# Design review: a minibinder against a Vibrio porin family protein

The target is a porin family protein from Vibrio, possibly a single domain of it.

Target sequence: MEAPSPIDAAYKSVALWVGSGTTNQDWLEGSNASFFEVEGLHRYSSNVLVSINYSAQFFHPESYTIRLDRALISAGYRYALHEQLDIYAFYGLGGFREEERQNKTDTKLNSEKGMLTGGKVGFYYFATDKLSVQVEGEFTRTDWVDEDNAKLSVAYQWGKRFGSSAFYKYRDAGKNYINEAGISLKWVY

The site lies mostly on strands, where target Val14, Leu16, Phe36, Val38, Tyr54, Phe58, Phe162, Leu185 and Trp187 form a broad hydrophobic surface. Its polar residues include Ser34 and Arg67, with His60, Lys160 and Arg161 in loops.

Starting binder, 67 residues: QNKKEELKALLFFLSLLLIFMKPSLIYMGKEIKKNGSDEEDKKEYKIMVKIYKKFKKFLKKYKKKLQ

Predicted structure:
Amino acid sequence: MEAPSPIDAAYKSVALWVGSGTTNQDWLEGSNASFFEVEGLHRYSSNVLVSINYSAQFFHPESYTIRLDRALISAGYRYALHEQLDIYAFYGLGGFREEERQNKTDTKLNSEKGMLTGGKVGFYYFATDKLSVQVEGEFTRTDWVDEDNAKLSVAYQWGKRFGSSAFYKYRDAGKNYINEAGISLKWVY
Amino acid sequence: QNKKEELKALLFFLSLLLIFMKPSLIYMGKEIKKNGSDEEDKKEYKIMVKIYKKFKKFLKKYKKKLQ
């Protein structure tokens, strides 16, 4: 089997991201958060990128649960600053849905949905053929809540097709801050 | 807390991952048989098939519990 390039491992893949963390909210005590995401990445040419992202975020205040779904389709571009260093950017469109449910009764308390726009700017440092470091900023905009976040991840390509990463993400949604950490599993195609 | 919704979300995201993995694993298996491979390729294939099967069993088990 032919081994993928480090660039293919970064930009031609499907990944599952799973994370957890805590929130800081003005009106509520901090609560636990959970995060799941499937990310499809494709490199159309040397530098042109496309992504599809779908995520679910859960927040667990004491008496109710908040679920936020987000979907985004993006076009992007990578540029090699150095043979081991890429800068990239994405911009895309999609939608979101937010739902609040009371824990005891499992009844819907509130719901929001709408359009979502977003973008990413980031760097990949390809430390070795198998080890990479990613720093990324992401911004999303909705009629409901805007969010800016920063991610640091370290990825290791265990095989020709499979890798994993550990990540930390800080999310700023105005008065609410979320600190997340987790892992990913990646399939390079 | 309502852990049922989180489990539903995990199962959904895992099922999406498996949908993408299966064609790729079938392709890897065919390439290994057709073109030969080193021990690292065979080891990787065996591990990933095992993981795929475990995830599929997990999906079946917990879909029944949620319905």

The binder's first helix covers most of the site, while its second meets target residues 159–162, Met1 and Leu185. All structures here, and all verdicts on whether a swap helps, hurts or preserves binding, are computed rather than measured. Each candidate is made from and compared with the working design, the best so far.

## Asparagine in place of Met48

Predicted binding to the target, given asparagine at binder position 48, rises. The methionine, on the second helix, lies against target Phe162, whereas the shorter, polar asparagine meets target Trp187.

Other contacts shift too. Binder Met21 reaches target Trp187, binder Leu14 meets target Leu16, and binder Leu17 moves from target Leu16 to Val14. Binder Glu5 loses its salt bridge to target Arg67, and binder Asp41 its hydrogen bond to target Met1. The gain may therefore reflect better seating of the first helix. Asn48 enters the working design.

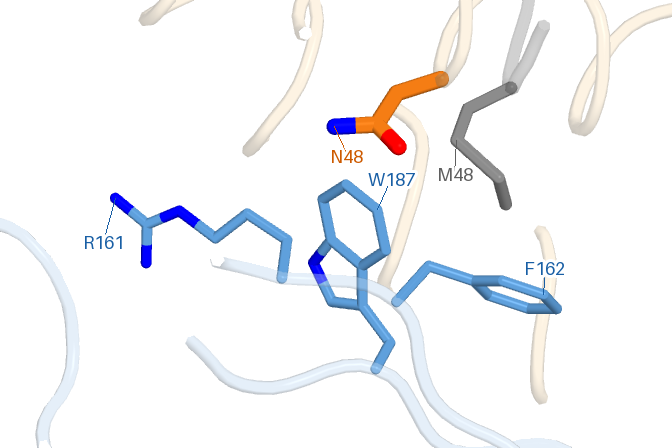
Asparagine (orange) in place of binder Met48 (gray), with target Arg161, Phe162 and Trp187 (blue). The close-ups each come from a single predicted structure, whose polar contacts are dashed; a bond that most other predictions lack is treated as absent in the text.

## Tyrosine in place of Leu16, alanine in place of Met21, glutamine in place of Glu44

With these swaps made, predicted binding falls sharply. In the working design, binder Leu16 rests on target Val38, binder Met21 covers target Trp187, and binder Glu44 hydrogen-bonds to the backbone of target Lys160 and Arg161. The candidate cannot be placed reliably, so its contacts are unknown. Added bulk, lost packing and lost charge could each contribute.

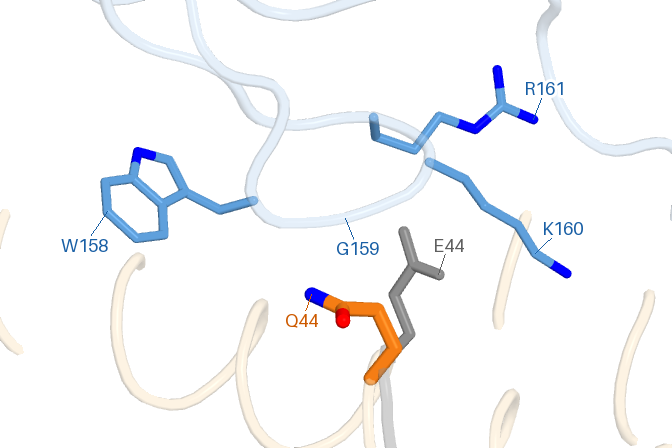
Glutamine in place of binder Glu44, overlaid on the earlier pose, with target Gly159, Lys160 and Arg161.

## Serine in place of Glu6, tyrosine in place of both Phe13 and Phe55

When introduced together, these swaps greatly impair modelled binding. Binder Glu6 normally hydrogen-bonds to target Ser34 and His60, a reach serine may lack. Binder Phe13 sits among target Phe36, Val38 and Tyr54, and binder Phe55 against target Phe162 and Leu185, so each tyrosine would bring a hydroxyl to a largely nonpolar patch. No dependable pose emerges to test these ideas.

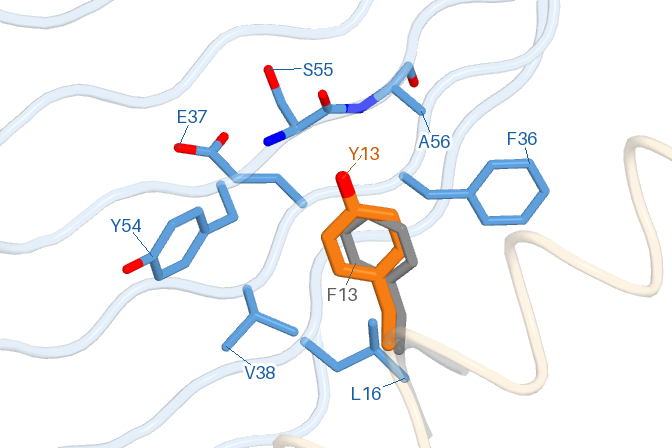
Tyrosine in place of binder Phe13, with target Leu16, Phe36, Val38 and Tyr54.

## Arginine in place of Phe13

Expected binding, given arginine alone at binder position 13, drops steeply. The swap removes an aromatic ring from the middle of the first helix's contact face, and the candidate has no trustworthy placement. In this working design, the new charge probably finds too little compensation for the lost packing and the cost of leaving water.

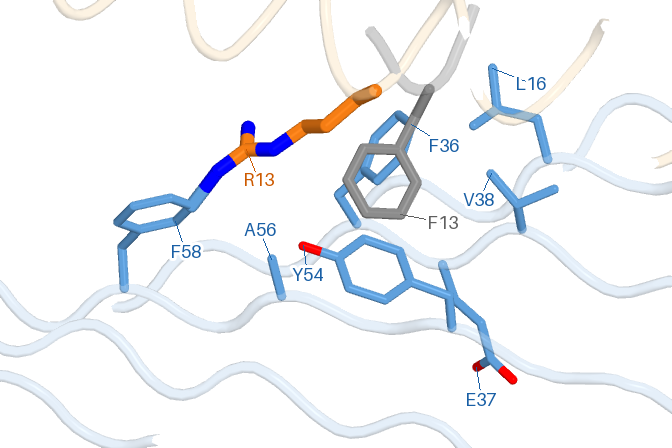
Arginine in place of binder Phe13, with target Phe36, Val38, Tyr54 and Phe58.

## Alanine in place of Leu14, valine in place of Leu16, lysine in place of Leu17

With this trio in place, computed binding falls a long way. The three binder leucines cover target Leu16, Val38 and Val14, respectively. Shortening two and charging the third plausibly weakens that hydrophobic face, although the new contacts cannot be read with confidence.

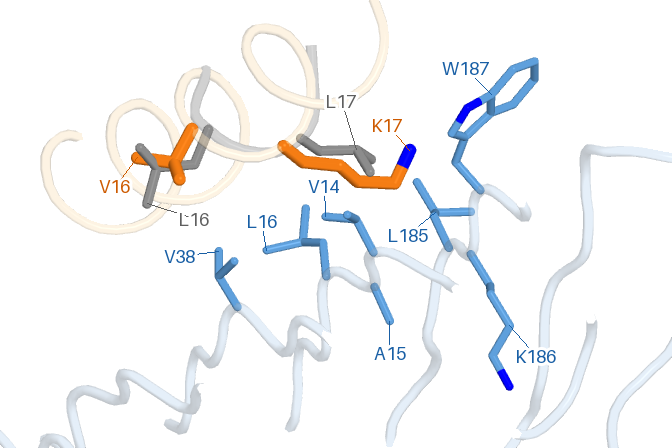
Lysine in place of binder Leu17 and valine in place of binder Leu16, with target Val14, Leu16 and Val38.

## Aspartate in place of Glu5, arginine in place of Leu17, valine in place of Ile51

Introduced into the working design, these swaps severely impair predicted binding. Beforehand, binder Glu5 only grazes target Phe58 and Arg67, while binder Leu17 and Ile51 lean on target Val14 and Phe162, respectively. No clear pose remains. A charge at binder position 17 is again a suspect, but it is not tested alone.

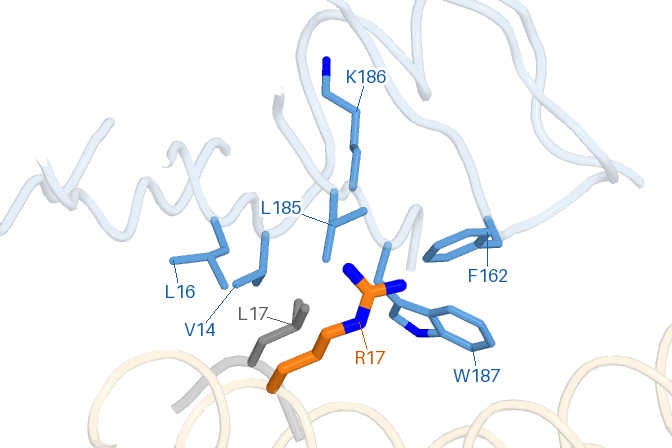
Arginine in place of binder Leu17, overlaid on the earlier pose, with target Val14, Leu16 and Trp187.

## Aspartate in place of Glu6, methionine in place of Leu17, asparagine in place of Met21

Modelled binding, given these three swaps, drops heavily. Aspartate keeps the charge but may fall short of target Ser34 and His60. Methionine alters the shape presented to target Val14, and asparagine offers target Trp187 less nonpolar surface. With the binder's placement uncertain, all three explanations remain conjecture.

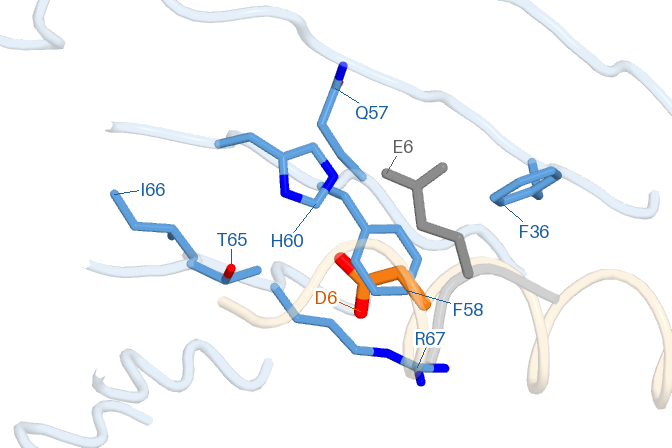
Aspartate in place of binder Glu6, overlaid on the earlier pose, with target Phe58, His60 and Arg67.

## Serine in place of Ala9, arginine in place of Glu44, valine in place of Ile51

With these swaps present, expected binding falls far below that of the working design. There, binder Ala9 tucks against target Phe36 and Phe58, and binder Ile51 against target Phe162. The swaps add polarity at the first spot and trim the second, while arginine cannot accept backbone hydrogen bonds as binder Glu44 can. Any of these might explain why no convincing complex forms in the model.

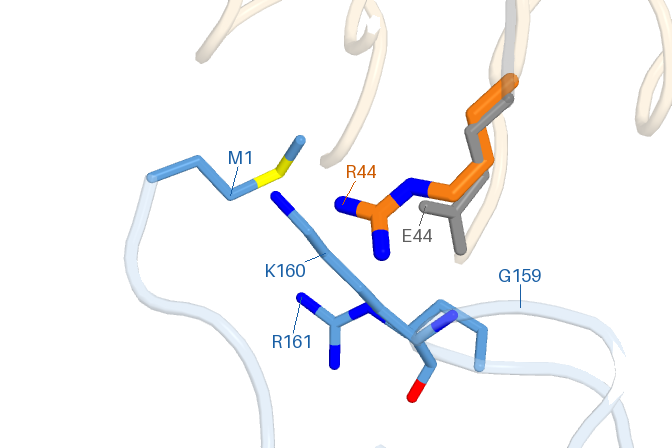
Arginine in place of binder Glu44, overlaid on the earlier pose, with target Met1, Lys160 and Arg161.

## Glutamine in place of Glu44

Introduced alone, glutamine at binder position 44 greatly impairs computed binding. Glutamine is about the size of glutamate but neutral, and it leaves the binder without a reliable pose. The carboxylate thus appears important, probably because it accepts strong hydrogen bonds from the backbone of the positively charged target loop at Lys160 and Arg161. The working design still carries only the Asn48 swap.

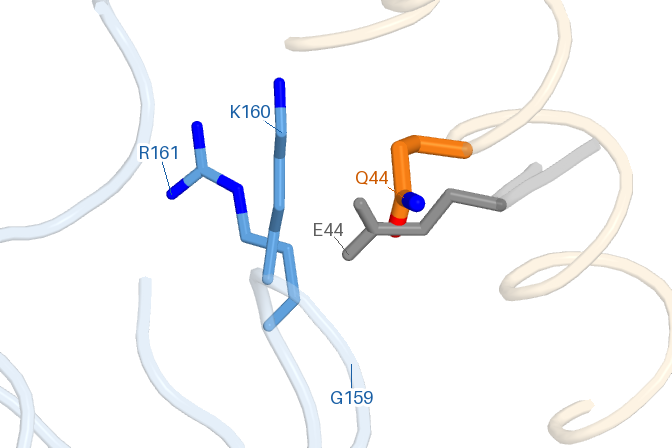
Glutamine in place of binder Glu44, with target Gly159, Lys160 and Arg161.

## Methionine in place of Phe12, leucine in place of Phe13, serine in place of Glu44

Predicted binding, given this combination, drops sharply. The binder gives up the Phe12 ring that meets target Tyr54 and the Phe13 ring beside target Phe36 and Val38, and its new contacts are unresolved. Losing the charge of binder Glu44 could suffice, so the result says little about methionine or leucine here.

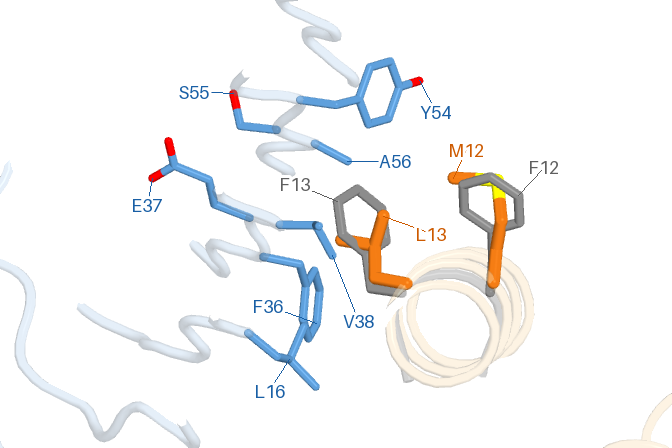
Leucine in place of binder Phe13 and methionine in place of binder Phe12, with target Phe36, Val38 and Tyr54.

## Valine in place of Ser24

With valine at binder position 24, modelled binding stays about level. The serine, on the first helix, touches and hydrogen-bonds to target Trp187. Valine forfeits that bond but touches both Trp187 and target Tyr189.

Elsewhere the helix gains contacts with target Ala15, Val38 and Tyr54 and loses others with target Leu16 and Phe58. Binder Asp41 also loses its salt bridge to target Lys160. The changes seem to cancel, and the swap is not kept.

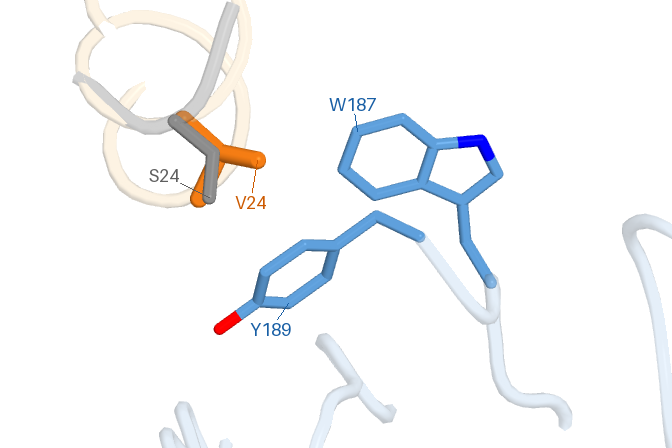
Valine in place of binder Ser24, with the old binder overlaid on the new pose, beside target Trp187 and Tyr189.

## Aspartate in place of Asn2, phenylalanine in place of Ala9, histidine in place of Phe20

When introduced into the first helix, these swaps badly impair expected binding. Binder Asn2 contacts target His60 and Thr65 in the working design, and binder Phe20 covers target Val14. A large ring replacing binder Ala9 may collide with target Phe36 and Phe58, but the pose is indeterminate and the other swaps may share the blame.

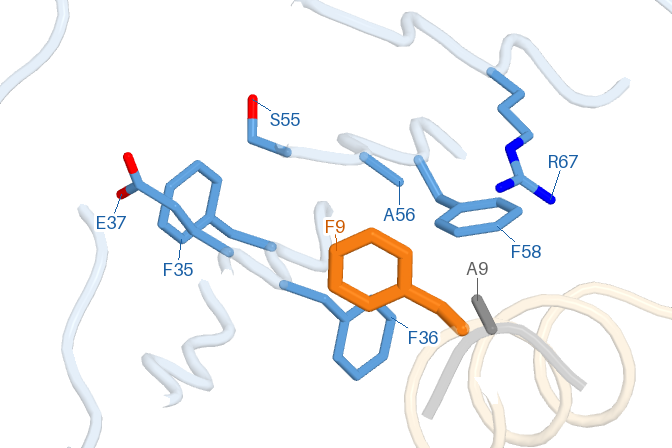
Phenylalanine in place of binder Ala9, overlaid on the earlier pose, with target Phe36, Ala56 and Phe58.

## Isoleucine in place of Pro23, aspartate in place of Ser24, serine in place of Asp38

Computed binding, given these swaps, rises greatly. Binder Asp24 retains serine's hydrogen bond and packing with target Trp187 and adds a salt bridge to target Arg161, which binder Asn48 now also touches. In exchange, binder Asp41 loses its salt bridge to target Lys160, and binder Glu44 its contact with target Gly159 and hydrogen bond to target Arg161.

The new charge pair is an attractive explanation, but it is not isolated. Binder positions 23 and 38 make no lasting target contact before or after, yet removing a helical proline or altering the loop could help the fold. All three swaps carry forward.

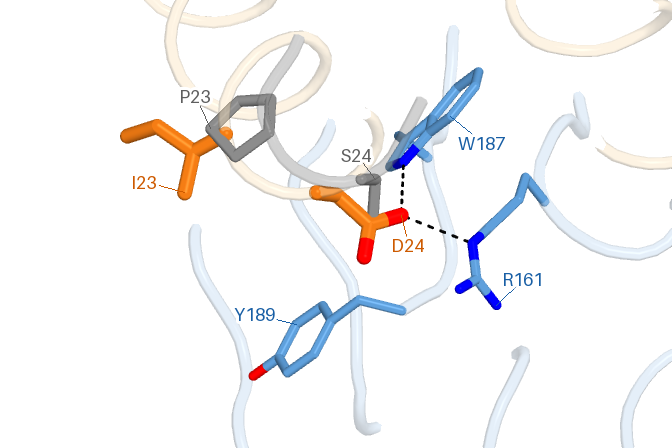
Aspartate in place of binder Ser24 and isoleucine in place of binder Pro23, with target Arg161, Trp187 and Tyr189.

## Phenylalanine in place of Leu10, arginine in place of Phe13, alanine in place of Ser37

With these three in place, predicted binding rises. Binder Phe10 keeps leucine's contacts with target Val18 and Phe36 and adds target Leu16, which binder position 13 no longer touches. Binder Arg13 preserves the rest of the old ring's packing, hydrogen-bonds to the backbone of target Phe36, Tyr54 and Ser55, and forms a salt bridge with target Asp69, despite the like charge of target Arg67 nearby.

Binder position 37, in the loop, has no steady contact either way. Binder Asn2 moves from target His60 to Thr65 and Asn103, and binder Ala9 leaves target Phe36.

Arginine alone is strongly disfavored in the earlier working design, so context matters. Binder Phe10 may supply the missing aromatic packing, but Ala37 or the swaps at 23, 24 and 38 could also be responsible. This candidate becomes the working design.

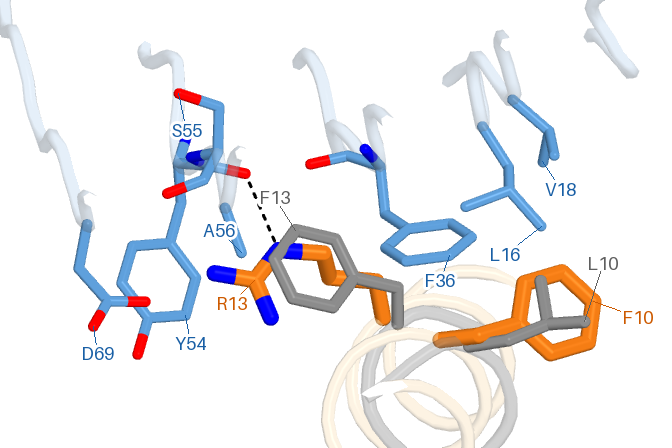
Arginine in place of binder Phe13 and phenylalanine in place of binder Leu10, with target Leu16, Phe36, Tyr54 and Asp69.

## Leucine in place of Glu5, valine in place of Glu6, glutamate in place of Met21

Introduced together, these swaps strongly impair modelled binding. Leucine cannot reproduce binder Glu5's salt bridge with target Arg67, present again in the working design, nor valine the hydrogen bonds to target Ser34 and His60. Glutamate would put a charge where methionine covers target Trp187. No credible pose is found, the effects cannot be separated, and the swaps are dropped.

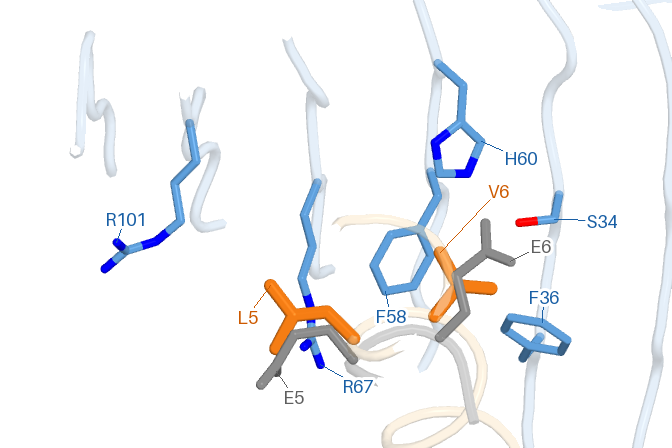
Valine in place of binder Glu6 and leucine in place of binder Glu5, overlaid on the earlier pose, with target Ser34, His60 and Arg67.

## The resulting design and what the target wants

The best design carries Phe10, Arg13, Ile23, Asp24, Ala37, Ser38 and Asn48, and is predicted to bind far better than the start, with a confidently modelled interface.

Final sequence: QNKKEELKAFLFRLSLLLIFMKIDLIYMGKEIKKNGASEEDKKEYKINVKIYKKFKKFLKKYKKKLQ

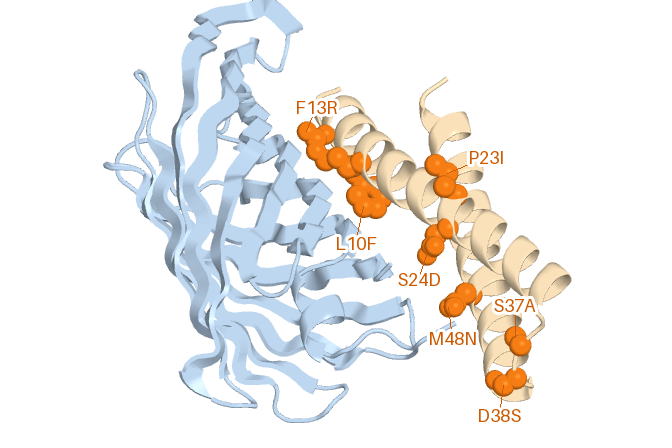
The final complex, with the target pale blue, the binder pale orange and side chains that differ from the start as orange spheres.

The predictions favor a hydrophobic binder face over the target's strands: Phe10, Phe12, Leu14, Leu16, Leu17, Phe20 and Met21 on the first helix, with a small Ala9, and Ile51 and Phe55 on the second. Asparagine is preferred to methionine at binder position 48. Position 13 packs broadly as phenylalanine or, in the final context, as an arginine that reaches target Asp69.

Around that face, they favor acidic binder residues: Glu5 by target Arg67, Glu6 by target Ser34 and His60, Asp24 by target Arg161 and Trp187, and Asp41 and Glu44 by target Lys160.

The clearest predicted hazards are neutralizing binder Glu44 and installing Arg13 without the accompanying swaps. Charge at binder position 17, bulk at 9, shorter side chains at 6, and small or polar ones at 21 also look unfavorable, although that evidence comes only from combined swaps.